# A minibinder against a DUF1318 protein, change by change

The starting design was a 65-residue minibinder that laid its second and third helices against a largely helical surface of its target, a DUF1318 domain-containing protein from Sphingomonadales. All structures and outcomes here were computed, and none was tested by experiment.

The target: MLRTTLIAALIAVTAPALAQTADPVIEAARNAGKVGEQADGYLGLVSGGDADLKARVDQINIKRKAVYTDLAAKRGVTINEVAAATACQLFRDRVGPGQAYRGENGQWTQRQGSAPVVMPSFCGG

The starting binder: NFTQYEIDNLSPAVKRLARKMAKAEMEKVKKEEPGLSKKELREIRKQFETLLRIMKLQVIRAVQQ

Predicted starting complex, target first:
């Protein structure tokens, strides 16, 4: 009884994962090296000057922060801890060949072909 | 709808986060159900850790869009 109720409640908490359709403008910007994943768990602009792209990135980051906040709530972790752990997975999954990412030192790097992404030190076991 | 491989191959940081969250949930369970045996508590903790890993995968998929 208790186990079934707790399992159902935890599964229900994942309901906010209404699937966000990939934004074609953002995907093109990733491929062009204009945006990339950051070690803090948020999407970043490699360089400024594109107000439309910035607005799209800001909206993604607002949604990301809301999801990180909800997962962290009353679970003994901080929003930043959730975001940083998510970044470790995103660096594995969302940084393709030639795409940019921003490591824990704050520097932008372009992934060289299929070479491994340089992982933040906090991602290790 | 995640495979066992996807659950088992999450990054170490995500697995550590899931264990930390499961520990916090277990403190609530012990408070609300003080009569549970050590065996029962281990099983509930194991179920929480698995579910929190699944929740983390769902978060990651949601933010990848």
């Amino acid at each position: 009884m208790l186990r079934t109720t707790l399992i159902a409640a935890l599964i229900a908490v994942t309901a906010p994962a209404l699937a966000q359709t990939a934004d074609p403008v953002i995907e093109a910007a990733r491929n062009a090296g204009k945006v990339g994943e950051q070690a803090d768990g948020y999407l970043g602009l490699v360089s400024g000057g594109d107000a439309d792209l910035k607005a799209r990135v800001d909206q993604i980051n607002i949604k990301r922060k809301a999801v990180y906040t909800d997962l962290a709530a009353k679970r003994g972790v901080t929003i930043n801890e959730v975001a940083a752990a998510t970044a470790c997975q995103l660096f594995r999954d969302r940084v393709g060949p030639g795409q940019a990412y921003r490591g824990e030192n704050g520097q932008w790097t372009q992934r060289q072909g299929s070479a491994p992404v340089v992982m933040p030190s906090f991602c290790g076991g | 709808n995640f495979t066992q491989y996807e659950i088992d191959n999450l990054s170490p940081a995500v697995k550590r986060l899931a264990r930390k969250m499961a520990k916090a949930e277990m403190e609530k369970v012990k408070k609300e159900e003080p009569g549970l045996s050590k065996k029962e508590l281990r099983e509930i903790r194991k179920q929480f850790e698995t579910l929190l890993r699944i929740m983390k995968l769902q978060v990651i998929r949601a933010v990848q869009q």

The binder's second helix ran along the target from Cys88 and Ala85 to Val77 and Arg75. Its third helix crossed target Leu71, Tyr68 and Val67 and ended near Leu90, while the early turns of that helix met the target's N-terminal segment. Each mutant was made from, and compared with, the best design so far, which we will call the template.

## E40D

The first change, E40D, was predicted to be tolerated. Binder Glu40, early in the third helix, only grazed target Arg3, and the shorter aspartate made no lasting contact. There was apparently little to lose, and the starting design remained the template.

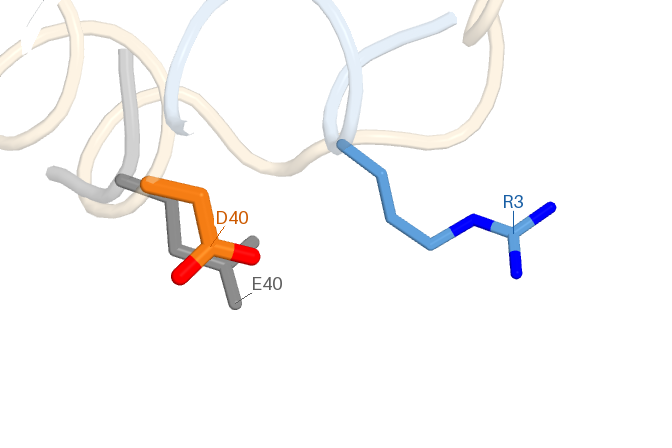
E40D beside target Arg3, with the old side chain in gray, the new one in orange and the target in blue. These views use one predicted model apiece and draw its polar contacts as dashes; a bond that most other predictions lack is treated as absent in the text.

## L17S

L17S was predicted to weaken binding severely and was dropped. In the second helix, binder Leu17 nestled among target Val77, Glu81, Val82 and Ala85. With serine, the binder could not be placed reliably. A small polar side chain probably could not cover this largely nonpolar patch.

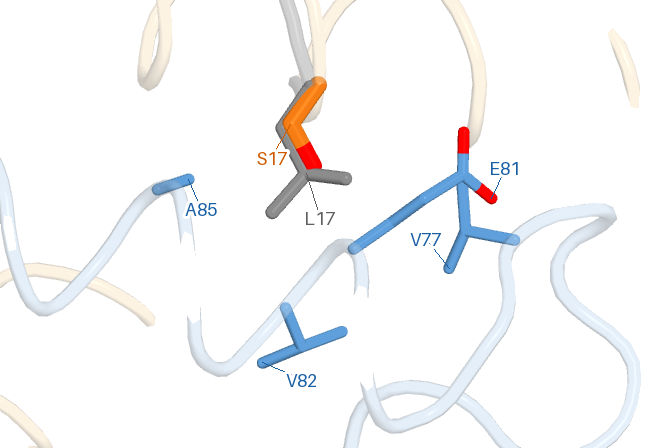
L17S laid onto the template's pose, with target Val77, Glu81, Val82 and Ala85.

## K20V and V63Q

Together, K20V and V63Q were predicted to be highly damaging. Binder Lys20, in the second helix, had rested on target Val77 and formed a salt bridge with Glu81. Binder Val63, late in the third, had lain against target Leu90 and Arg64, its backbone hydrogen-bonded to the latter. The mutant had no trustworthy pose, so either change could have been responsible. Neither was kept.

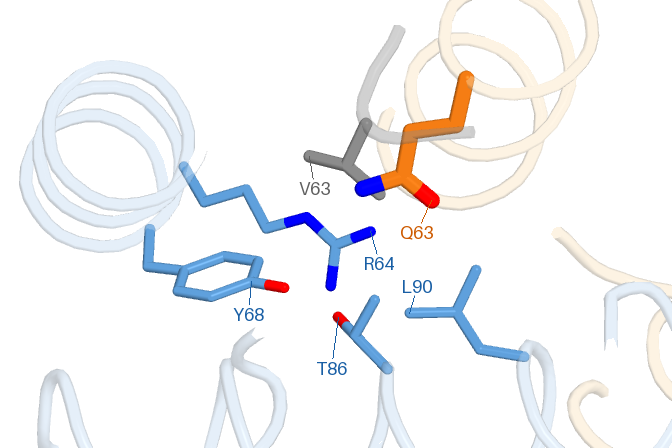
V63Q laid onto the template's pose, with target Arg64, Tyr68, Thr86 and Leu90.

## L52F and M55Q

The third-helix pair L52F and M55Q was predicted to strengthen binding, and this mutant became the template. Binder Leu52 had only brushed target Leu10 and Arg75, whereas phenylalanine settled against Arg75. Binder Met55 had touched target Val13, Thr14 and Leu71; glutamine kept Leu71 and hydrogen-bonded to Arg75.

Elsewhere, binder Ser11 gained packing against target Gln89, while binder Met21 and Ala24 lost contacts. An aromatic ring and an amide oxygen are both good partners for arginine, which may explain the gain, but neither change was tried alone.

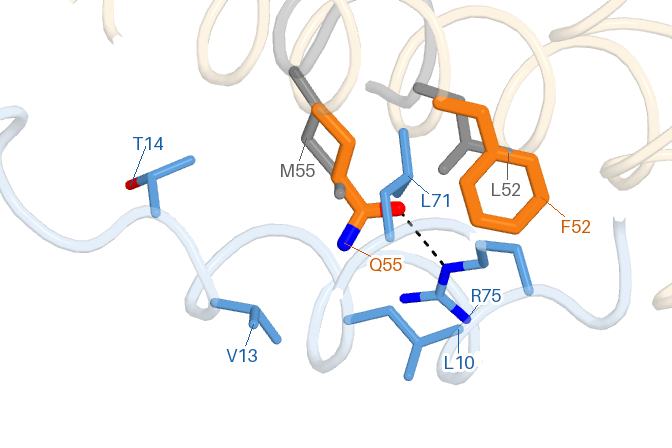
L52F and M55Q with target Leu10, Val13, Thr14, Leu71 and Arg75.

## I60P

I60P was predicted to weaken binding greatly and went no further. Binder Ile60 had leaned on target Gln89, and the mutant found no dependable pose. Proline lacks the backbone hydrogen that a helix needs, so it probably distorted the third helix where it met the target.

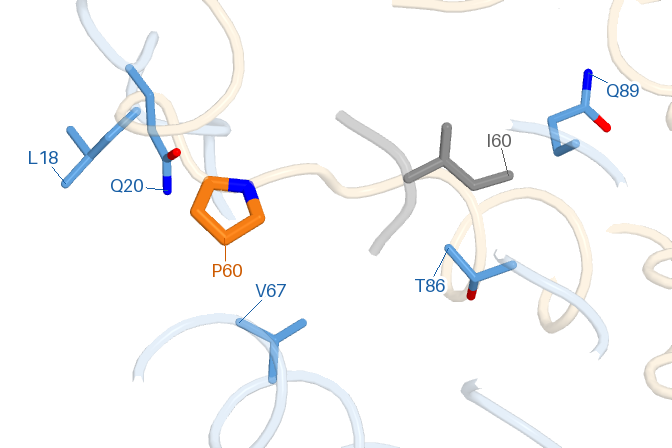
I60P laid onto the template's pose, near target Val67, Thr86 and Gln89.

## R16Y and Q55Y

Combining R16Y with Q55Y was predicted to be very damaging, and the template stood. From the second helix, binder Arg16 had hydrogen-bonded to the backbone of target Phe122 and Gly124; tyrosine held no stable contact there. Binder Tyr55 kept target Leu71 and reached Ile11, Thr14 and Ala15, but gave up the bond to Arg75.

Other contacts shifted both ways, with binder Met21 regaining target Leu71 and binder Val59 losing it. The missing hydrogen bonds are a plausible cause, though the two changes could not be separated.

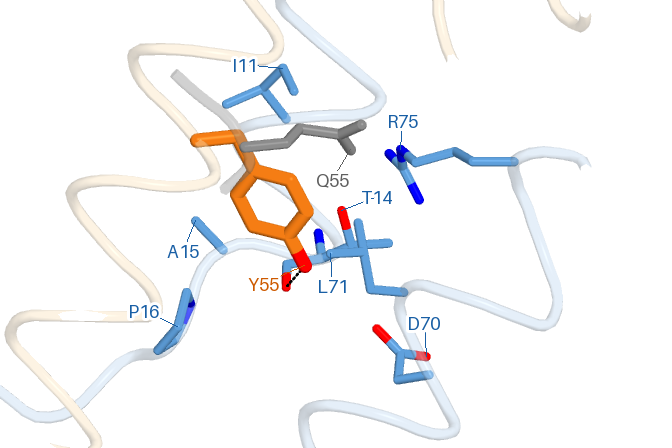
Q55Y among target Ile11, Thr14, Ala15, Leu71 and Arg75.

## A62S

A62S, late in the third helix, left predicted binding about the same and was not kept. The backbone of binder Ala62 had hydrogen-bonded to target Gln20, while serine merely skimmed target Val67. That bond seemed to matter little.

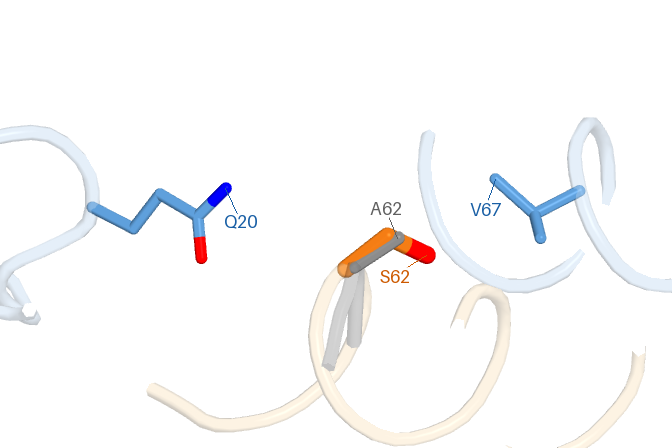
A62S with target Gln20 and Val67.

## Q58L

In the same helix, Q58L was predicted to be tolerated. Binder Gln58 lightly touched target Thr14, and leucine was just as loose against Val13, Thr14 and Ala15. Binder Gln55 also lost its hydrogen bond to target Arg75, suggesting that this bond was not essential. The template stayed.

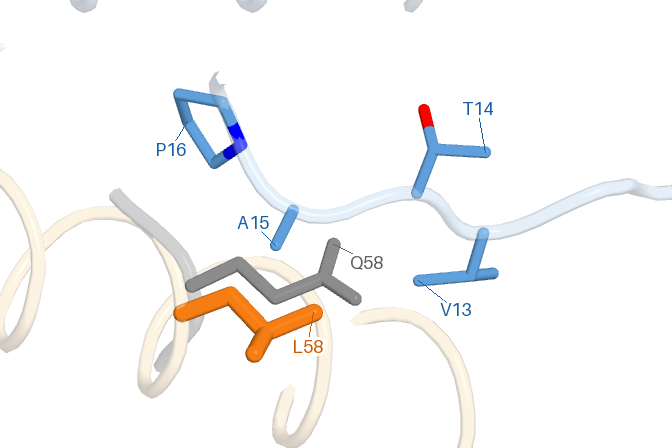
Q58L beside target Val13, Thr14, Ala15 and Pro16.

## K20I

K20I was predicted to weaken binding and was set aside. Binder Lys20 had offered a hydrocarbon stem to target Val77 and a positive charge to Glu81. Isoleucine hardly reached the valine and could not form the salt bridge. The same loss may have contributed when valine was tried at this position.

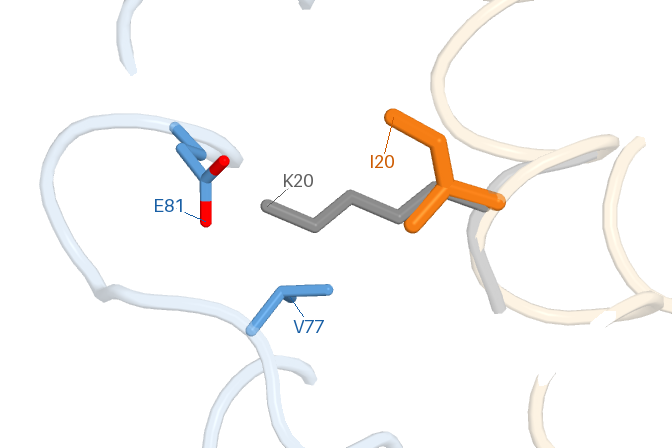
K20I with target Val77 and Glu81.

## A24I

One turn along the second helix, A24I was predicted to be advantageous and joined the template. Binder Ala24 had no persistent contact by then, while isoleucine just reached target Arg75, Gly76 and Val77. Binder Met21 also recovered its packing against target Val77. The larger side chain may have helped by filling out the edge of this patch and supporting its neighbor.

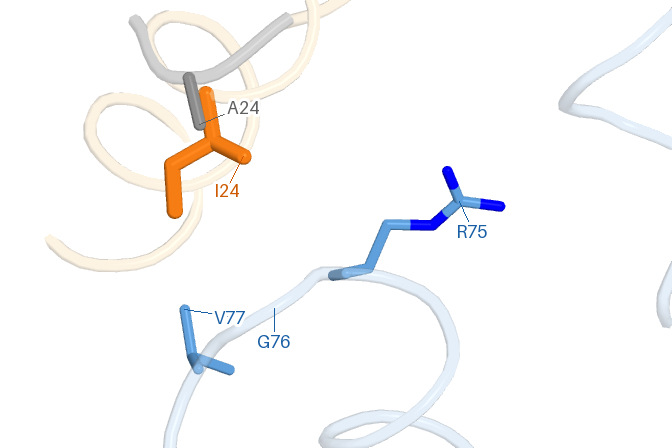
A24I near target Arg75, Gly76 and Val77.

## I44N

I44N was predicted to be neutral and was not adopted. In the third helix, binder Ile44 had grazed target Ile7; asparagine sat more firmly against it, as did binder Gln47. These added contacts brought no evident benefit.

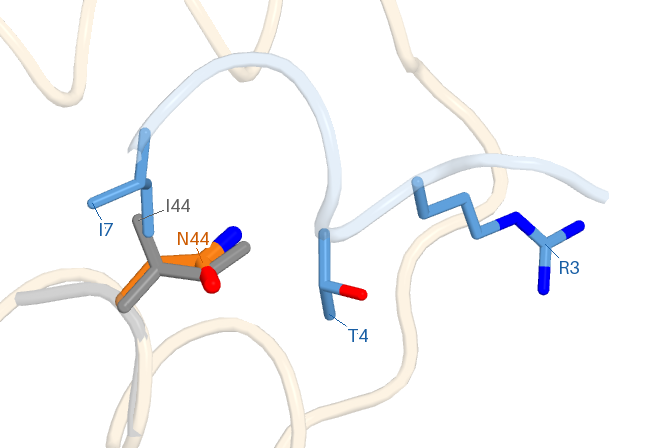
I44N with target Arg3, Thr4 and Ile7.

## E33S and F48L

The mutant carrying E33S and F48L was predicted to bind much like the template, which stayed. Serine removed the faint contact between binder Glu33, in the loop joining the two helices, and target Arg3. Binder Phe48, in the third helix, no longer engaged the target steadily, and neither did leucine.

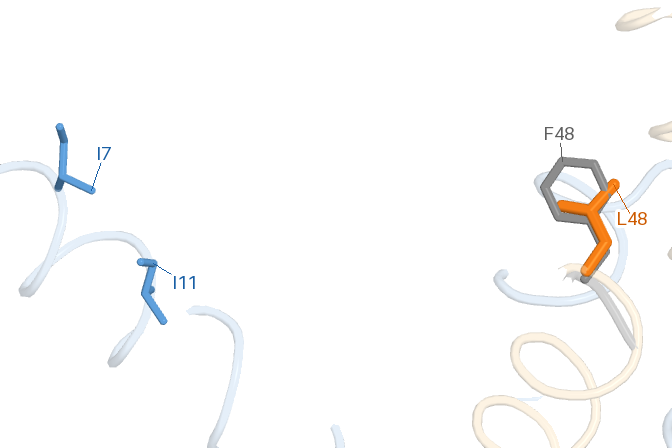
F48L near target Ile7 and Ile11.

## V29L

V29L, late in the second helix, was predicted to be tolerated but was not carried forward. Binder Val29 had no regular partner, whereas leucine reached target Leu6. Once again, extra contact with the target's N-terminal segment made little difference.

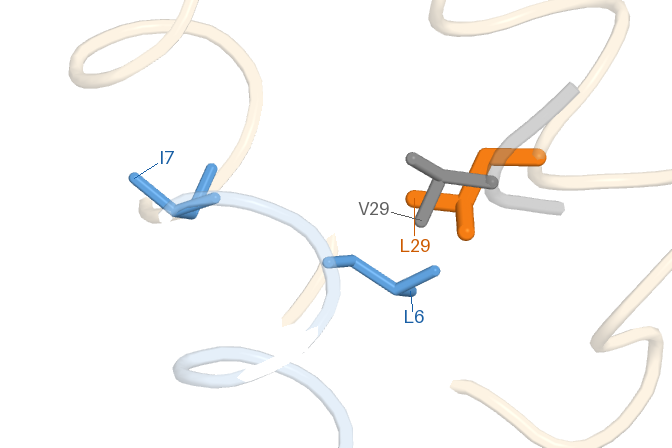
V29L beside target Leu6 and Ile7.

## A62V

Predicted binding was essentially unchanged by A62V. In this template, binder Ala62 rested on target Pro16, while valine made only glancing contact with target Gln20, Lys63 and Val67. As with serine, the position seemed to accept a modest substitution, and alanine stayed.

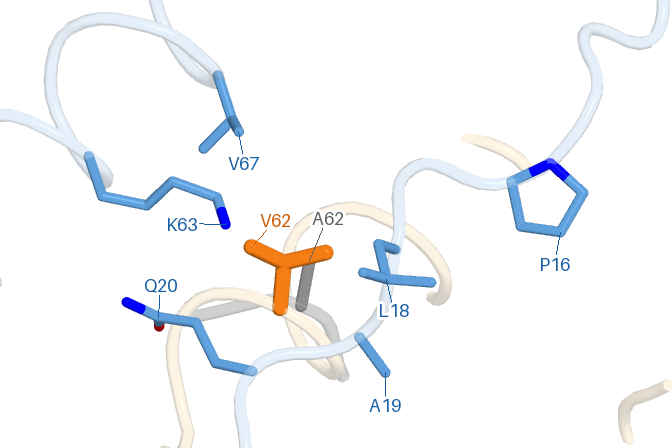
A62V among target Pro16, Gln20, Lys63 and Val67.

## Q64D

At the end of the third helix, Q64D was predicted to be tolerated. Like binder Gln64, aspartate lay against target Leu90 and Arg94, but a salt bridge to Arg94 replaced a backbone hydrogen bond. Meanwhile, binder Val63 lost target Leu90. Gains and losses may have cancelled, and the template kept glutamine.

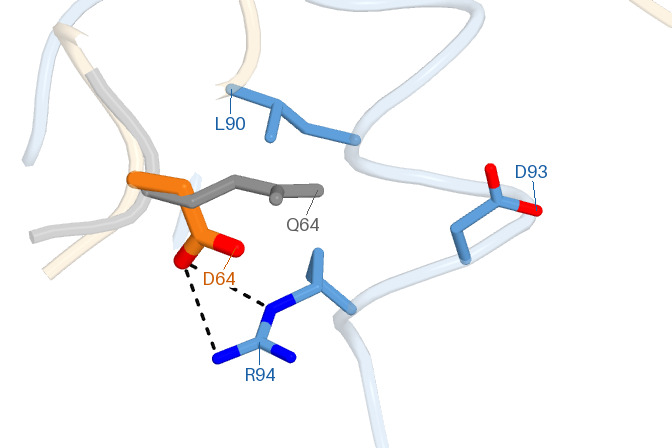
Q64D with target Leu90, Asp93 and Arg94.

## L51V

L51V was predicted neither to strengthen nor to weaken binding appreciably, and was left behind. Midway along the third helix, binder Leu51 had no consistent contact in this template. Valine met target Leu10, again in the N-terminal segment.

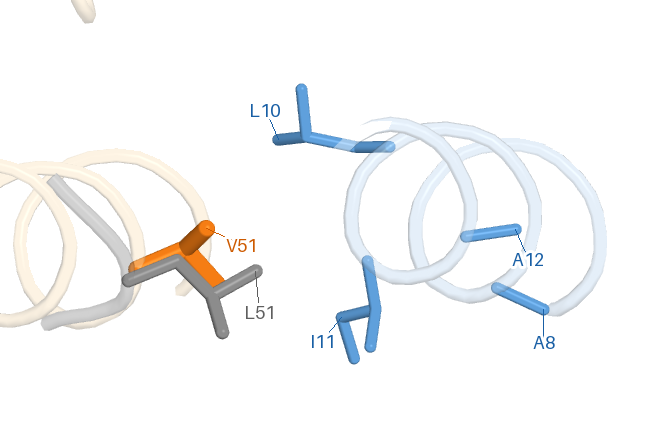
L51V near target Ala8, Leu10, Ile11 and Ala12.

## K56L

K56L was predicted to strengthen binding and was kept. Binder Lys56, in the third helix, had touched target Val82 and hydrogen-bonded to its backbone and to Thr86. Leucine instead packed against target Leu71, which binder Met21 also regained, and binder Glu33 settled on target Arg3.

Why might giving up hydrogen bonds help? Partly burying a charged group is costly, and leucine may have avoided that cost while extending the nonpolar cluster.

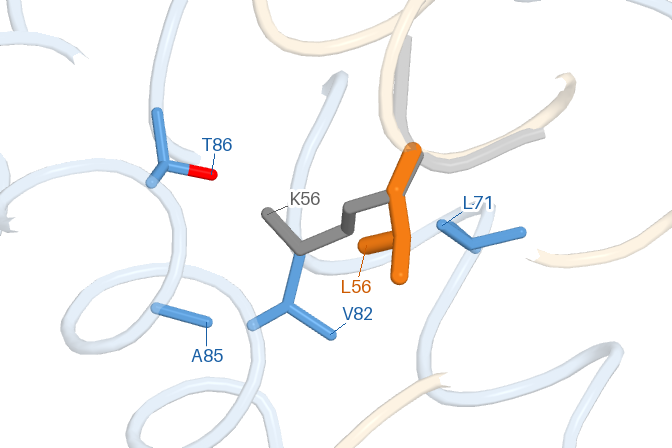
K56L with target Leu71, Val82, Ala85 and Thr86.

## L52F, M55Q, A24I and K56L together

The best design of the series carried these four changes and was predicted to bind far better than the start, with a confidently modelled interface.

Its sequence: NFTQYEIDNLSPAVKRLARKMAKIEMEKVKKEEPGLSKKELREIRKQFETLFRIQLLQVIRAVQQ

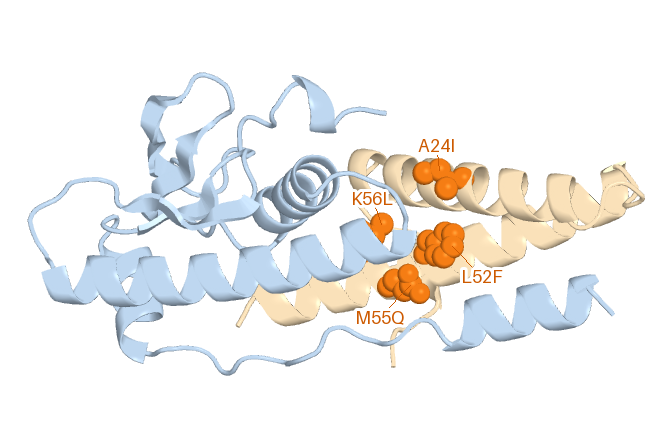
The final complex, with the target in pale blue, the binder in pale orange and the side chains changed by A24I, L52F, M55Q and K56L as orange spheres.

So what did this target want? The predictions favored nonpolar side chains over its helical face: binder Leu17 against target Val77, Val82 and Ala85, binder Met21, Leu56 and Val59 around target Leu71, and binder Ile24 at the rim. They also favored aromatic Phe52 and polar Gln55 in the binder, judged only as a pair, with the ring against target Arg75.

Around that center, the favored designs kept long charged side chains. Binder Lys20 paired with target Glu81, binder Glu25 paired with target Arg75, and binder Arg16 reached the backbone of target Phe122 and Gly124. Of these, only Lys20 was changed on its own. Nonpolar binder Ile60 and Val63 continued the interface toward target Gln89 and Leu90.

The predictions argued against a small polar residue at binder position 17, a branched nonpolar one at 20 and proline at 60, and against the combinations K20V with V63Q and R16Y with Q55Y. They gave little reason to chase contacts with the target's N-terminal segment.